Client: A phenylalanine on one helix of this bacterial alkylhydroperoxidase is ringed by side chains from both helices of my minibinder.

The target sequence is: MLPGNYWALFDSYLSLNGALNKGKLDAALRERIALTVAEFNGCSYCLSAHTYLGLNVVKMTEAEIAAARDHHSSDAKTAAALHFAFRVASERGRVSDADLATLRHAGFDEAEVVEIVVVVALNVLTNYINNVAQTDIDFPVVSAK

The starting binder is: RKHKVTREEALEYGRRKIKEIVEEILSEEEGLSEEEYEEKYEFLMEKLMIQFMMMPGVIPLLN

Predicted starting complex, target first:
Amino acid sequence: MLPGNYWALFDSYLSLNGALNKGKLDAALRERIALTVAEFNGCSYCLSAHTYLGLNVVKMTEAEIAAARDHHSSDAKTAAALHFAFRVASERGRVSDADLATLRHAGFDEAEVVEIVVVVALNVLTNYINNVAQTDIDFPVVSAK
Amino acid sequence: RKHKVTREEALEYGRRKIKEIVEEILSEEEGLSEEEYEEKYEFLMEKLMIQFMMMPGVIPLLN
């Protein structure tokens, strides 16, 4: 076993992602948020990975993936979450009172609102790492717009 | 000669940690049949492994 703290970066990611699997947001919504955030941040590596995960593990349709990339969904409650996630990412967390009210009226409680913010931040982490590293895409390629 | 972490070593490390994490997640659920446990375990292992694949992007920056 290699000594030192450089494994701490992997542990931090794994711990946060693991904790979200015990939270209130289901895996399908979290995957949709991941697509929304990866598109916003222009991370083709992450878009490719999340598209593969969405199609093959979460079992999303191609139409559902395309909608999530545009922060939309045919389900109104899901659409509200994706729009909010997009606002969090694009405004660097500086969302409006109206953004929060819209999300709450769609039926998200206070814990779920915080969880959406955390999911956005988790995806920013992987988007930034892979954009900085210019990671070679080892999934079927999906390019950010 | 210093040992450089490879992508394969990072993924193997992740697999071991994810196994522990998935077992912890499922330990908090009650009333799962053996079949339900296995289905959830396979789903979580596959999902979390694919998600973790995005982390080895740090390796070129560290080496």

Consultant: That is the target's F10. Every structure and outcome here is a prediction, with no binding measurements behind it. Each step makes replacements in the binder and is compared with the baseline, the best design so far.

Client: What does I21W do?

Consultant: It scores far below the baseline. I21 in the binder's first helix rests against target L14, and tryptophan leaves the binder without a reliable placement. The large ring may not fit there.

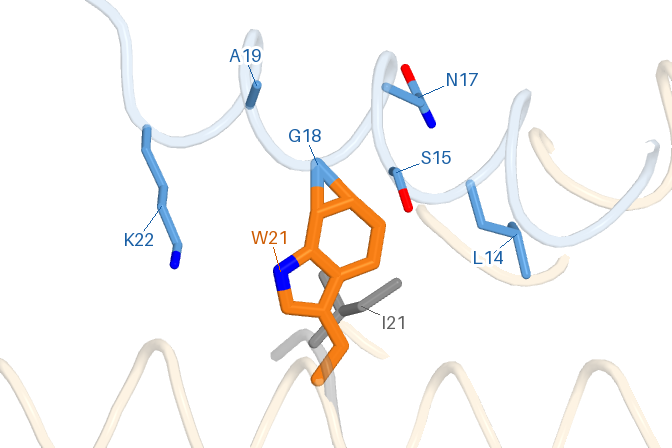
I21W near target L14, G18 and K22, with the old side chain gray, the new one orange and target residues blue. The close-ups each come from a single predicted structure, whose polar contacts are dashed; the text goes by what most predictions agree on, which may be fewer bonds.

Client: And F43K, in the second helix?

Consultant: It is predicted to destabilize the complex. Phenylalanine covers target A27 and V57, while lysine finds no lasting partner, and the binder's K47 slips off target A27 and L53. This greasy patch seems to suit a broad nonpolar group.

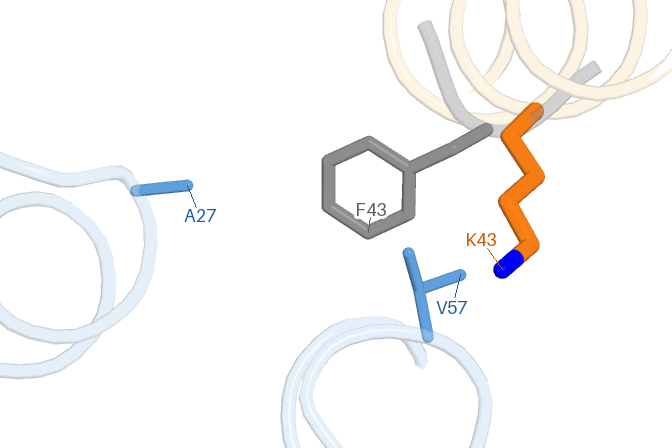
F43K beside target A27 and V57.

Client: What about F43M+L48V?

Consultant: That variant scores far below the baseline, and its position is uncertain. It gives up the ring over target A27 and V57 and shortens a leucine that grazes target N17 and N21. Either change could be responsible.

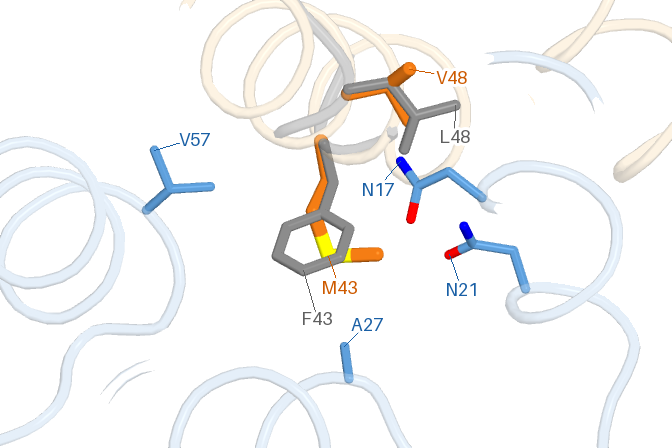
F43M+L48V laid onto the baseline pose, with target N17, N21, A27 and V57.

Client: How does H3F+Q51K fare?

Consultant: It is predicted to bind much more weakly. The binder's loop residue 3 goes from unengaged to brushing target L2. K51 keeps glutamine's hydrogen bonds to target Y13 and N17 but brings a positive charge near target R30. Repulsion is plausible, though the pair leaves it unproven.

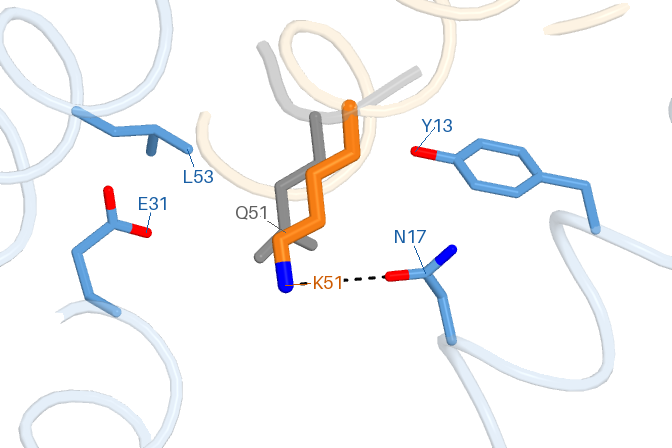
Q51K among target Y13, N17, E31 and L53.

Client: What happens with M54E?

Consultant: It is predicted to stabilize the complex and becomes the baseline. Methionine lies among target Y45, C46, A49, H50 and T126, with a backbone hydrogen bond to N130. Glutamate keeps all but A49 and adds a hydrogen bond to H50. Similar reach with a polar tip probably serves this pocket better.

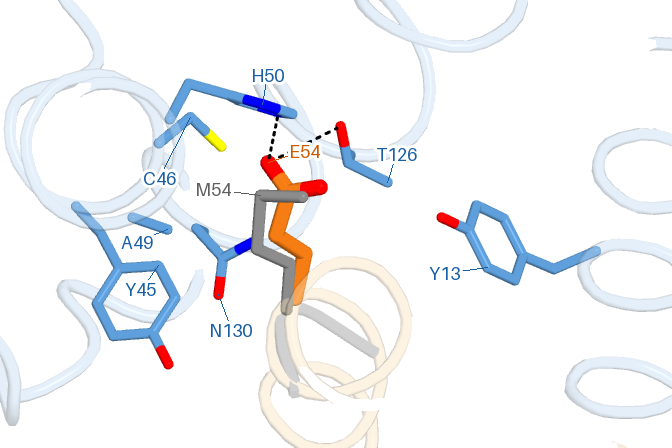
M54E among target Y45, C46, H50, T126 and N130.

Client: And E54H at the same position?

Consultant: It scores far below the new baseline. Histidine still meets target Y45 and T126 but loses C46 and the hydrogen bonds to H50 and N130. A stiff ring apparently cannot follow glutamate's path.

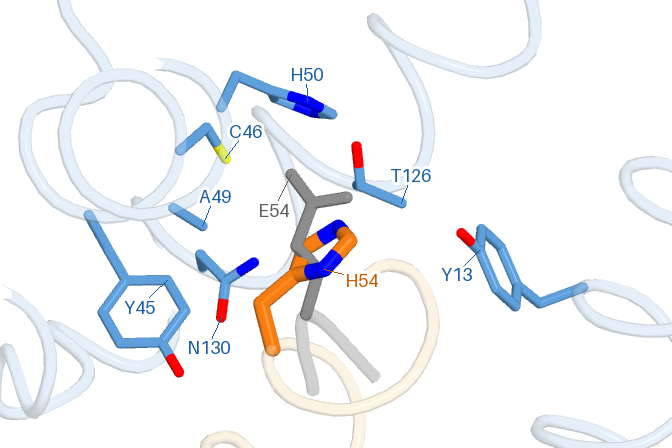
E54H with target Y45, H50, T126 and N130.

Client: What about E28K+F52L?

Consultant: The pair is predicted to destabilize the complex greatly. In the first helix, K28 turns a salt bridge with target K22 into a meeting of like charges. In the second, L52 keeps target F10 and L14 but loses phenylalanine's contact with target Y13. Both could cost something.

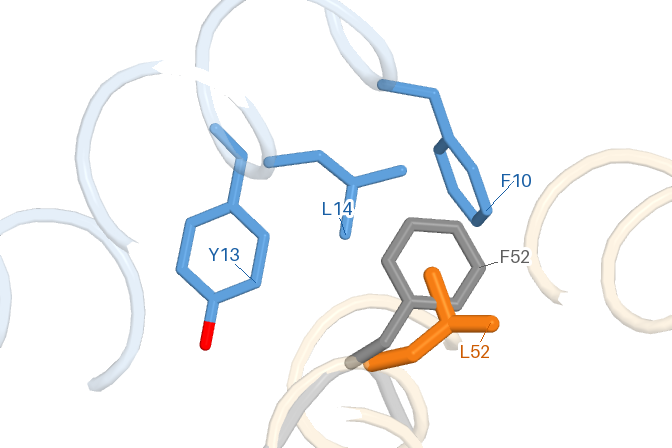
F52L against target F10, Y13 and L14.

Client: How about A10D+E28Q?

Consultant: It scores far below the baseline, with no dependable binding arrangement. Aspartate puts a charge where alanine touches target F10, and glutamine removes the charge that pairs with target K22. Their effects cannot be separated.

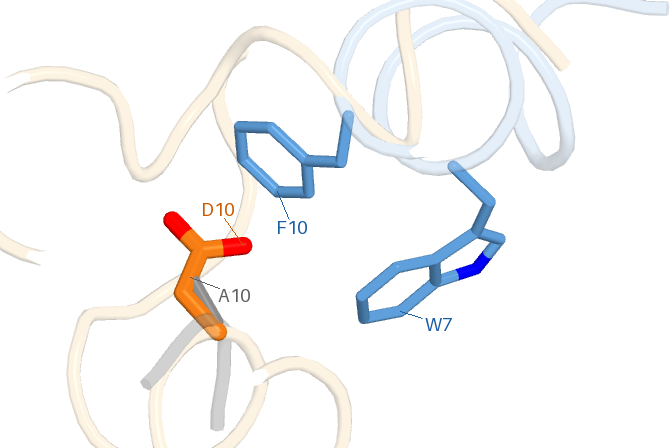
A10D laid onto the baseline pose, near target W7 and F10.

Client: What does G57V do?

Consultant: Much weaker binding is predicted. The binder's glycine skims target I129, N130, A133 and T135, whereas valine only grazes F10. Binder E54 loses target C46 and binder V58 loses target F10, suggesting that the added bulk shifts the helix.

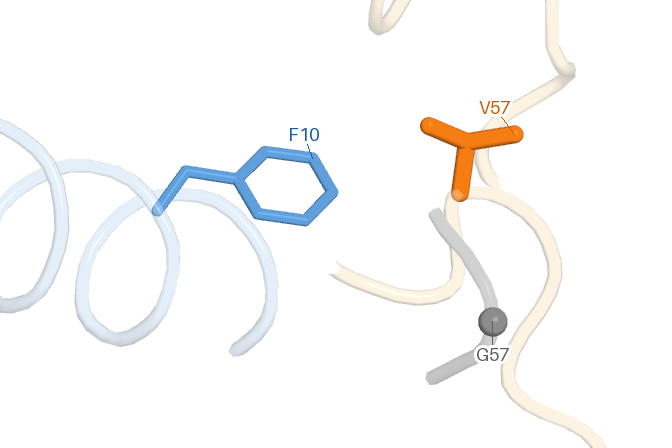
G57V near target F10, with the old binder laid onto the new pose.

Client: And I50Y?

Consultant: It scores below the baseline. Tyrosine keeps isoleucine's contacts with target Y52, L53 and F139 and also reaches target V57, but binder E54 loses target C46. The extra reach may disturb that nearby pocket.

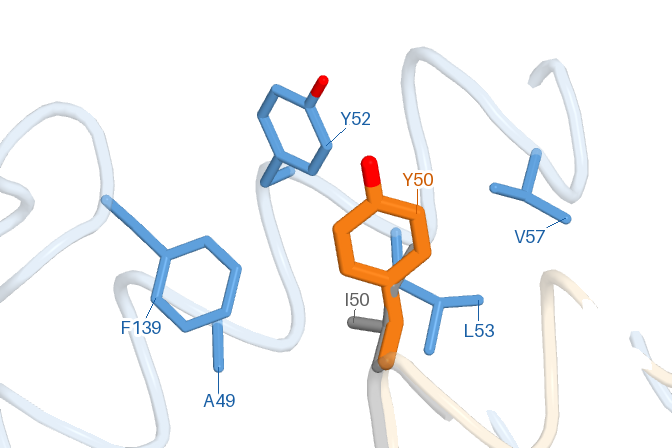
I50Y among target Y52, L53, V57 and F139.

Client: What about F43L?

Consultant: Weaker binding is predicted. Leucine loses target A27 and only skims V57, while binder E24 and E28 lie less closely against target K22. Being nonpolar seems insufficient without the ring's breadth.

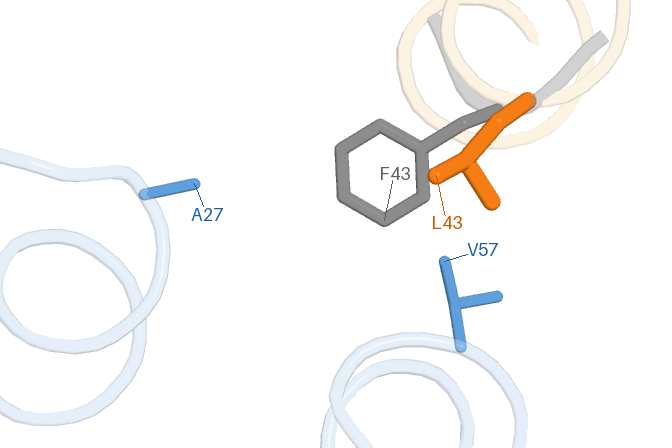
F43L beside target A27 and V57.

Client: How does R7Y+M55G fare?

Consultant: It scores far below the baseline, and the model cannot place it with confidence. The pair removes the arginine that forms a salt bridge with target D138 and the methionine nestled among target F10, Y13, L125 and I129. Glycine may also loosen the helix.

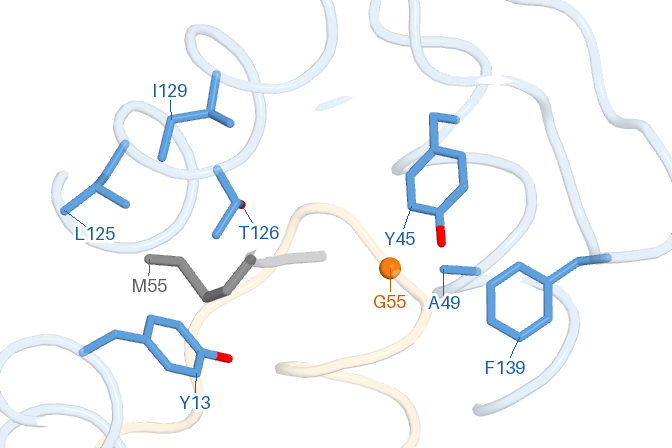
M55G laid onto the baseline pose, with target Y13, L125 and I129.

Client: And F43A+E54D?

Consultant: A large destabilization is predicted. Alanine leaves target A27 and V57 behind. Aspartate keeps the hydrogen bonds to target H50 and N130 but, being shorter than glutamate, misses Y45 and C46. Either loss could matter.

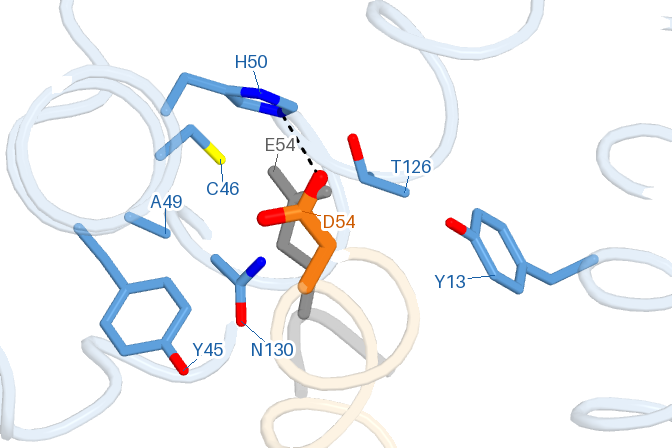
E54D with target Y45, C46, H50 and N130.

Client: What happens with I25L+F52M?

Consultant: It scores far below the baseline. L25 meets target N21 and K22 as isoleucine does, while M52 loses target Y13. Contacts from the first helix to target F10 and K22 also thin out. This echoes F52L, but neither step isolates the ring.

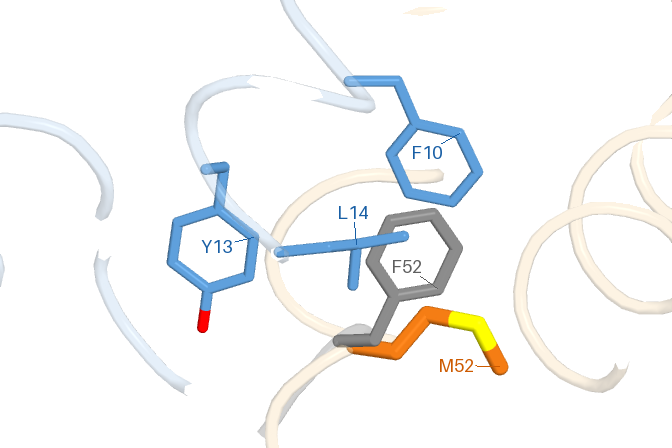
F52M against target F10, Y13 and L14.

Client: What about Y13T?

Consultant: The complex is predicted to be far less stable, and its geometry is doubtful. The binder's tyrosine spans target W7, F10 and D11 and hydrogen-bonds to D11. Threonine keeps a hydroxyl but is probably too short for either job.

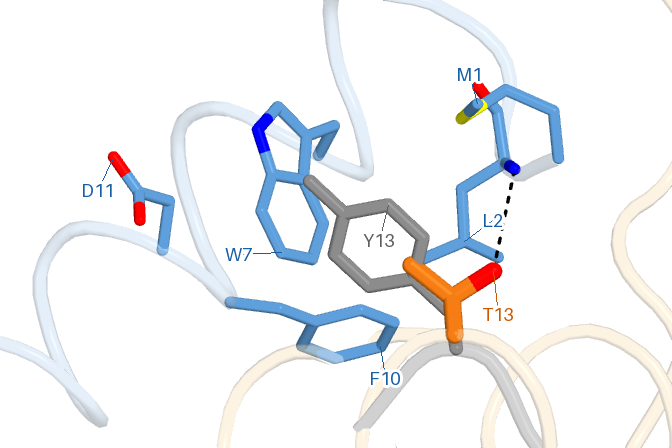
Y13T near target W7, F10 and D11.

Client: And K47R+L48V?

Consultant: It scores far below the baseline. Like lysine, R47 hydrogen-bonds to target N21, touches A27 and L53, and sits near the positive R30. V48 stays marginal, now grazing target L14 as well as N17 and N21. The contacts do not explain the drop.

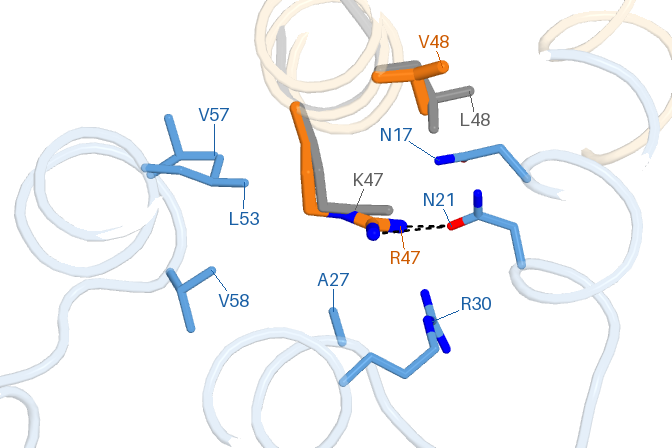
K47R+L48V near target N17, N21, A27, R30 and L53.

Client: What does M53R+I59L do?

Consultant: It is predicted to bind more tightly, so both replacements join M54E in the baseline. R53 keeps methionine's backbone hydrogen bond to target Y45 and its contact with F139, adding a salt bridge to D138 and a hydrogen bond to that residue's backbone. L59 keeps target F10 and gains Y6. Charge pairing and extra nonpolar contact may both help.

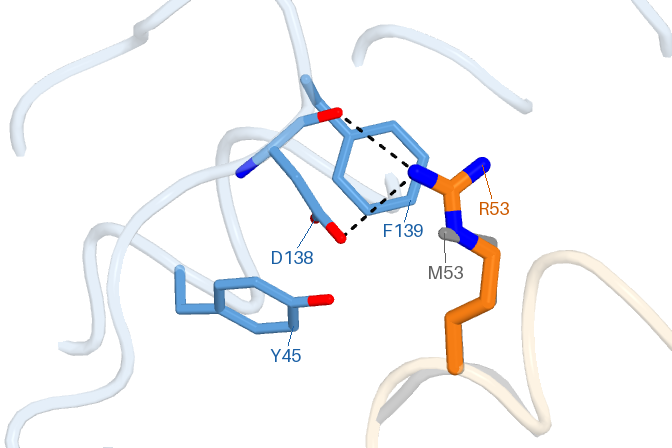
M53R with target Y45, D138 and F139.

Client: How about M55F?

Consultant: It scores far below that baseline. Phenylalanine retains target F10, Y13, L125 and I129 and adds L9, yet binder E54 loses target C46. A rigid ring may crowd a space that flexible methionine fits.

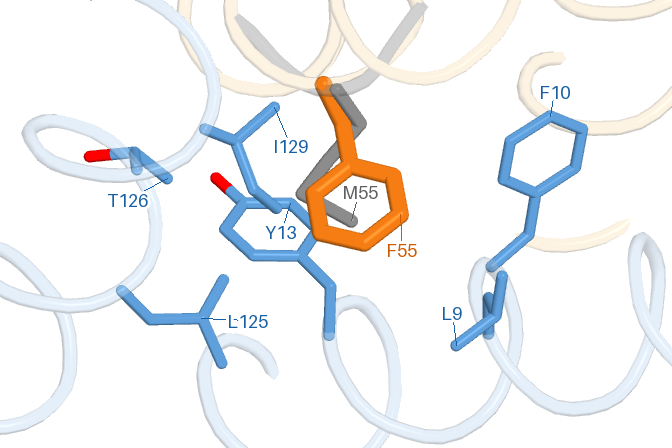
M55F among target L9, F10, Y13, L125 and I129.

Client: And Q51K+M55F?

Consultant: Much weaker binding is predicted, with no trustworthy pose. The glutamine that hydrogen-bonds to target Y13 and N17 is replaced, along with the methionine beside F10. M55F already fares badly alone, so lysine's share is unclear.

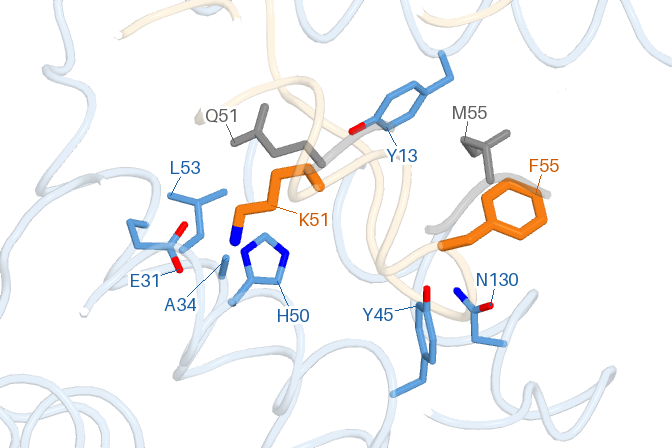
Q51K+M55F laid onto the baseline pose, with target Y13, H50 and L53.

Client: Which design comes out best?

Consultant: The one carrying M53R+M54E+I59L, which scores far above the start and has a confidently predicted interface.

Its sequence is: RKHKVTREEALEYGRRKIKEIVEEILSEEEGLSEEEYEEKYEFLMEKLMIQFREMPGVLPLLN

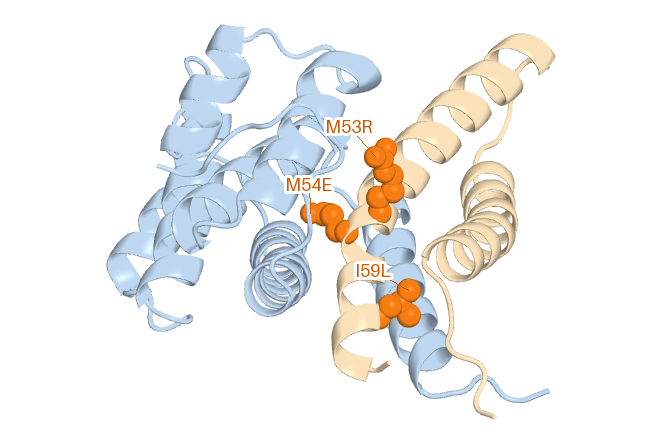
The final complex, with the target pale blue, the binder pale orange and the changed side chains as orange spheres.

Client: So what does this target want from a binder?

Consultant: The predictions favor closely fitted nonpolar contacts with well-placed polar partners. On the binder, that means aromatic Y13 across target W7, F10 and D11, aromatic F43 over target A27 and V57, flexible M55 beside target F10 and I129, and a long acidic E54 reaching target H50.

Binder R53 by target D138 and L59 by target Y6 are favored as a pair. The evidence for binder F52 against target Y13, neutral Q51 near target R30 and acidic E28 facing target K22 also comes only from combined replacements.

The predictions argue against extra bulk at binder positions 21, 50, 55 and 57, against giving up the rings at 13 and 43, and against histidine at 54. An added contact can still accompany a lower score when a neighbor loses its fit.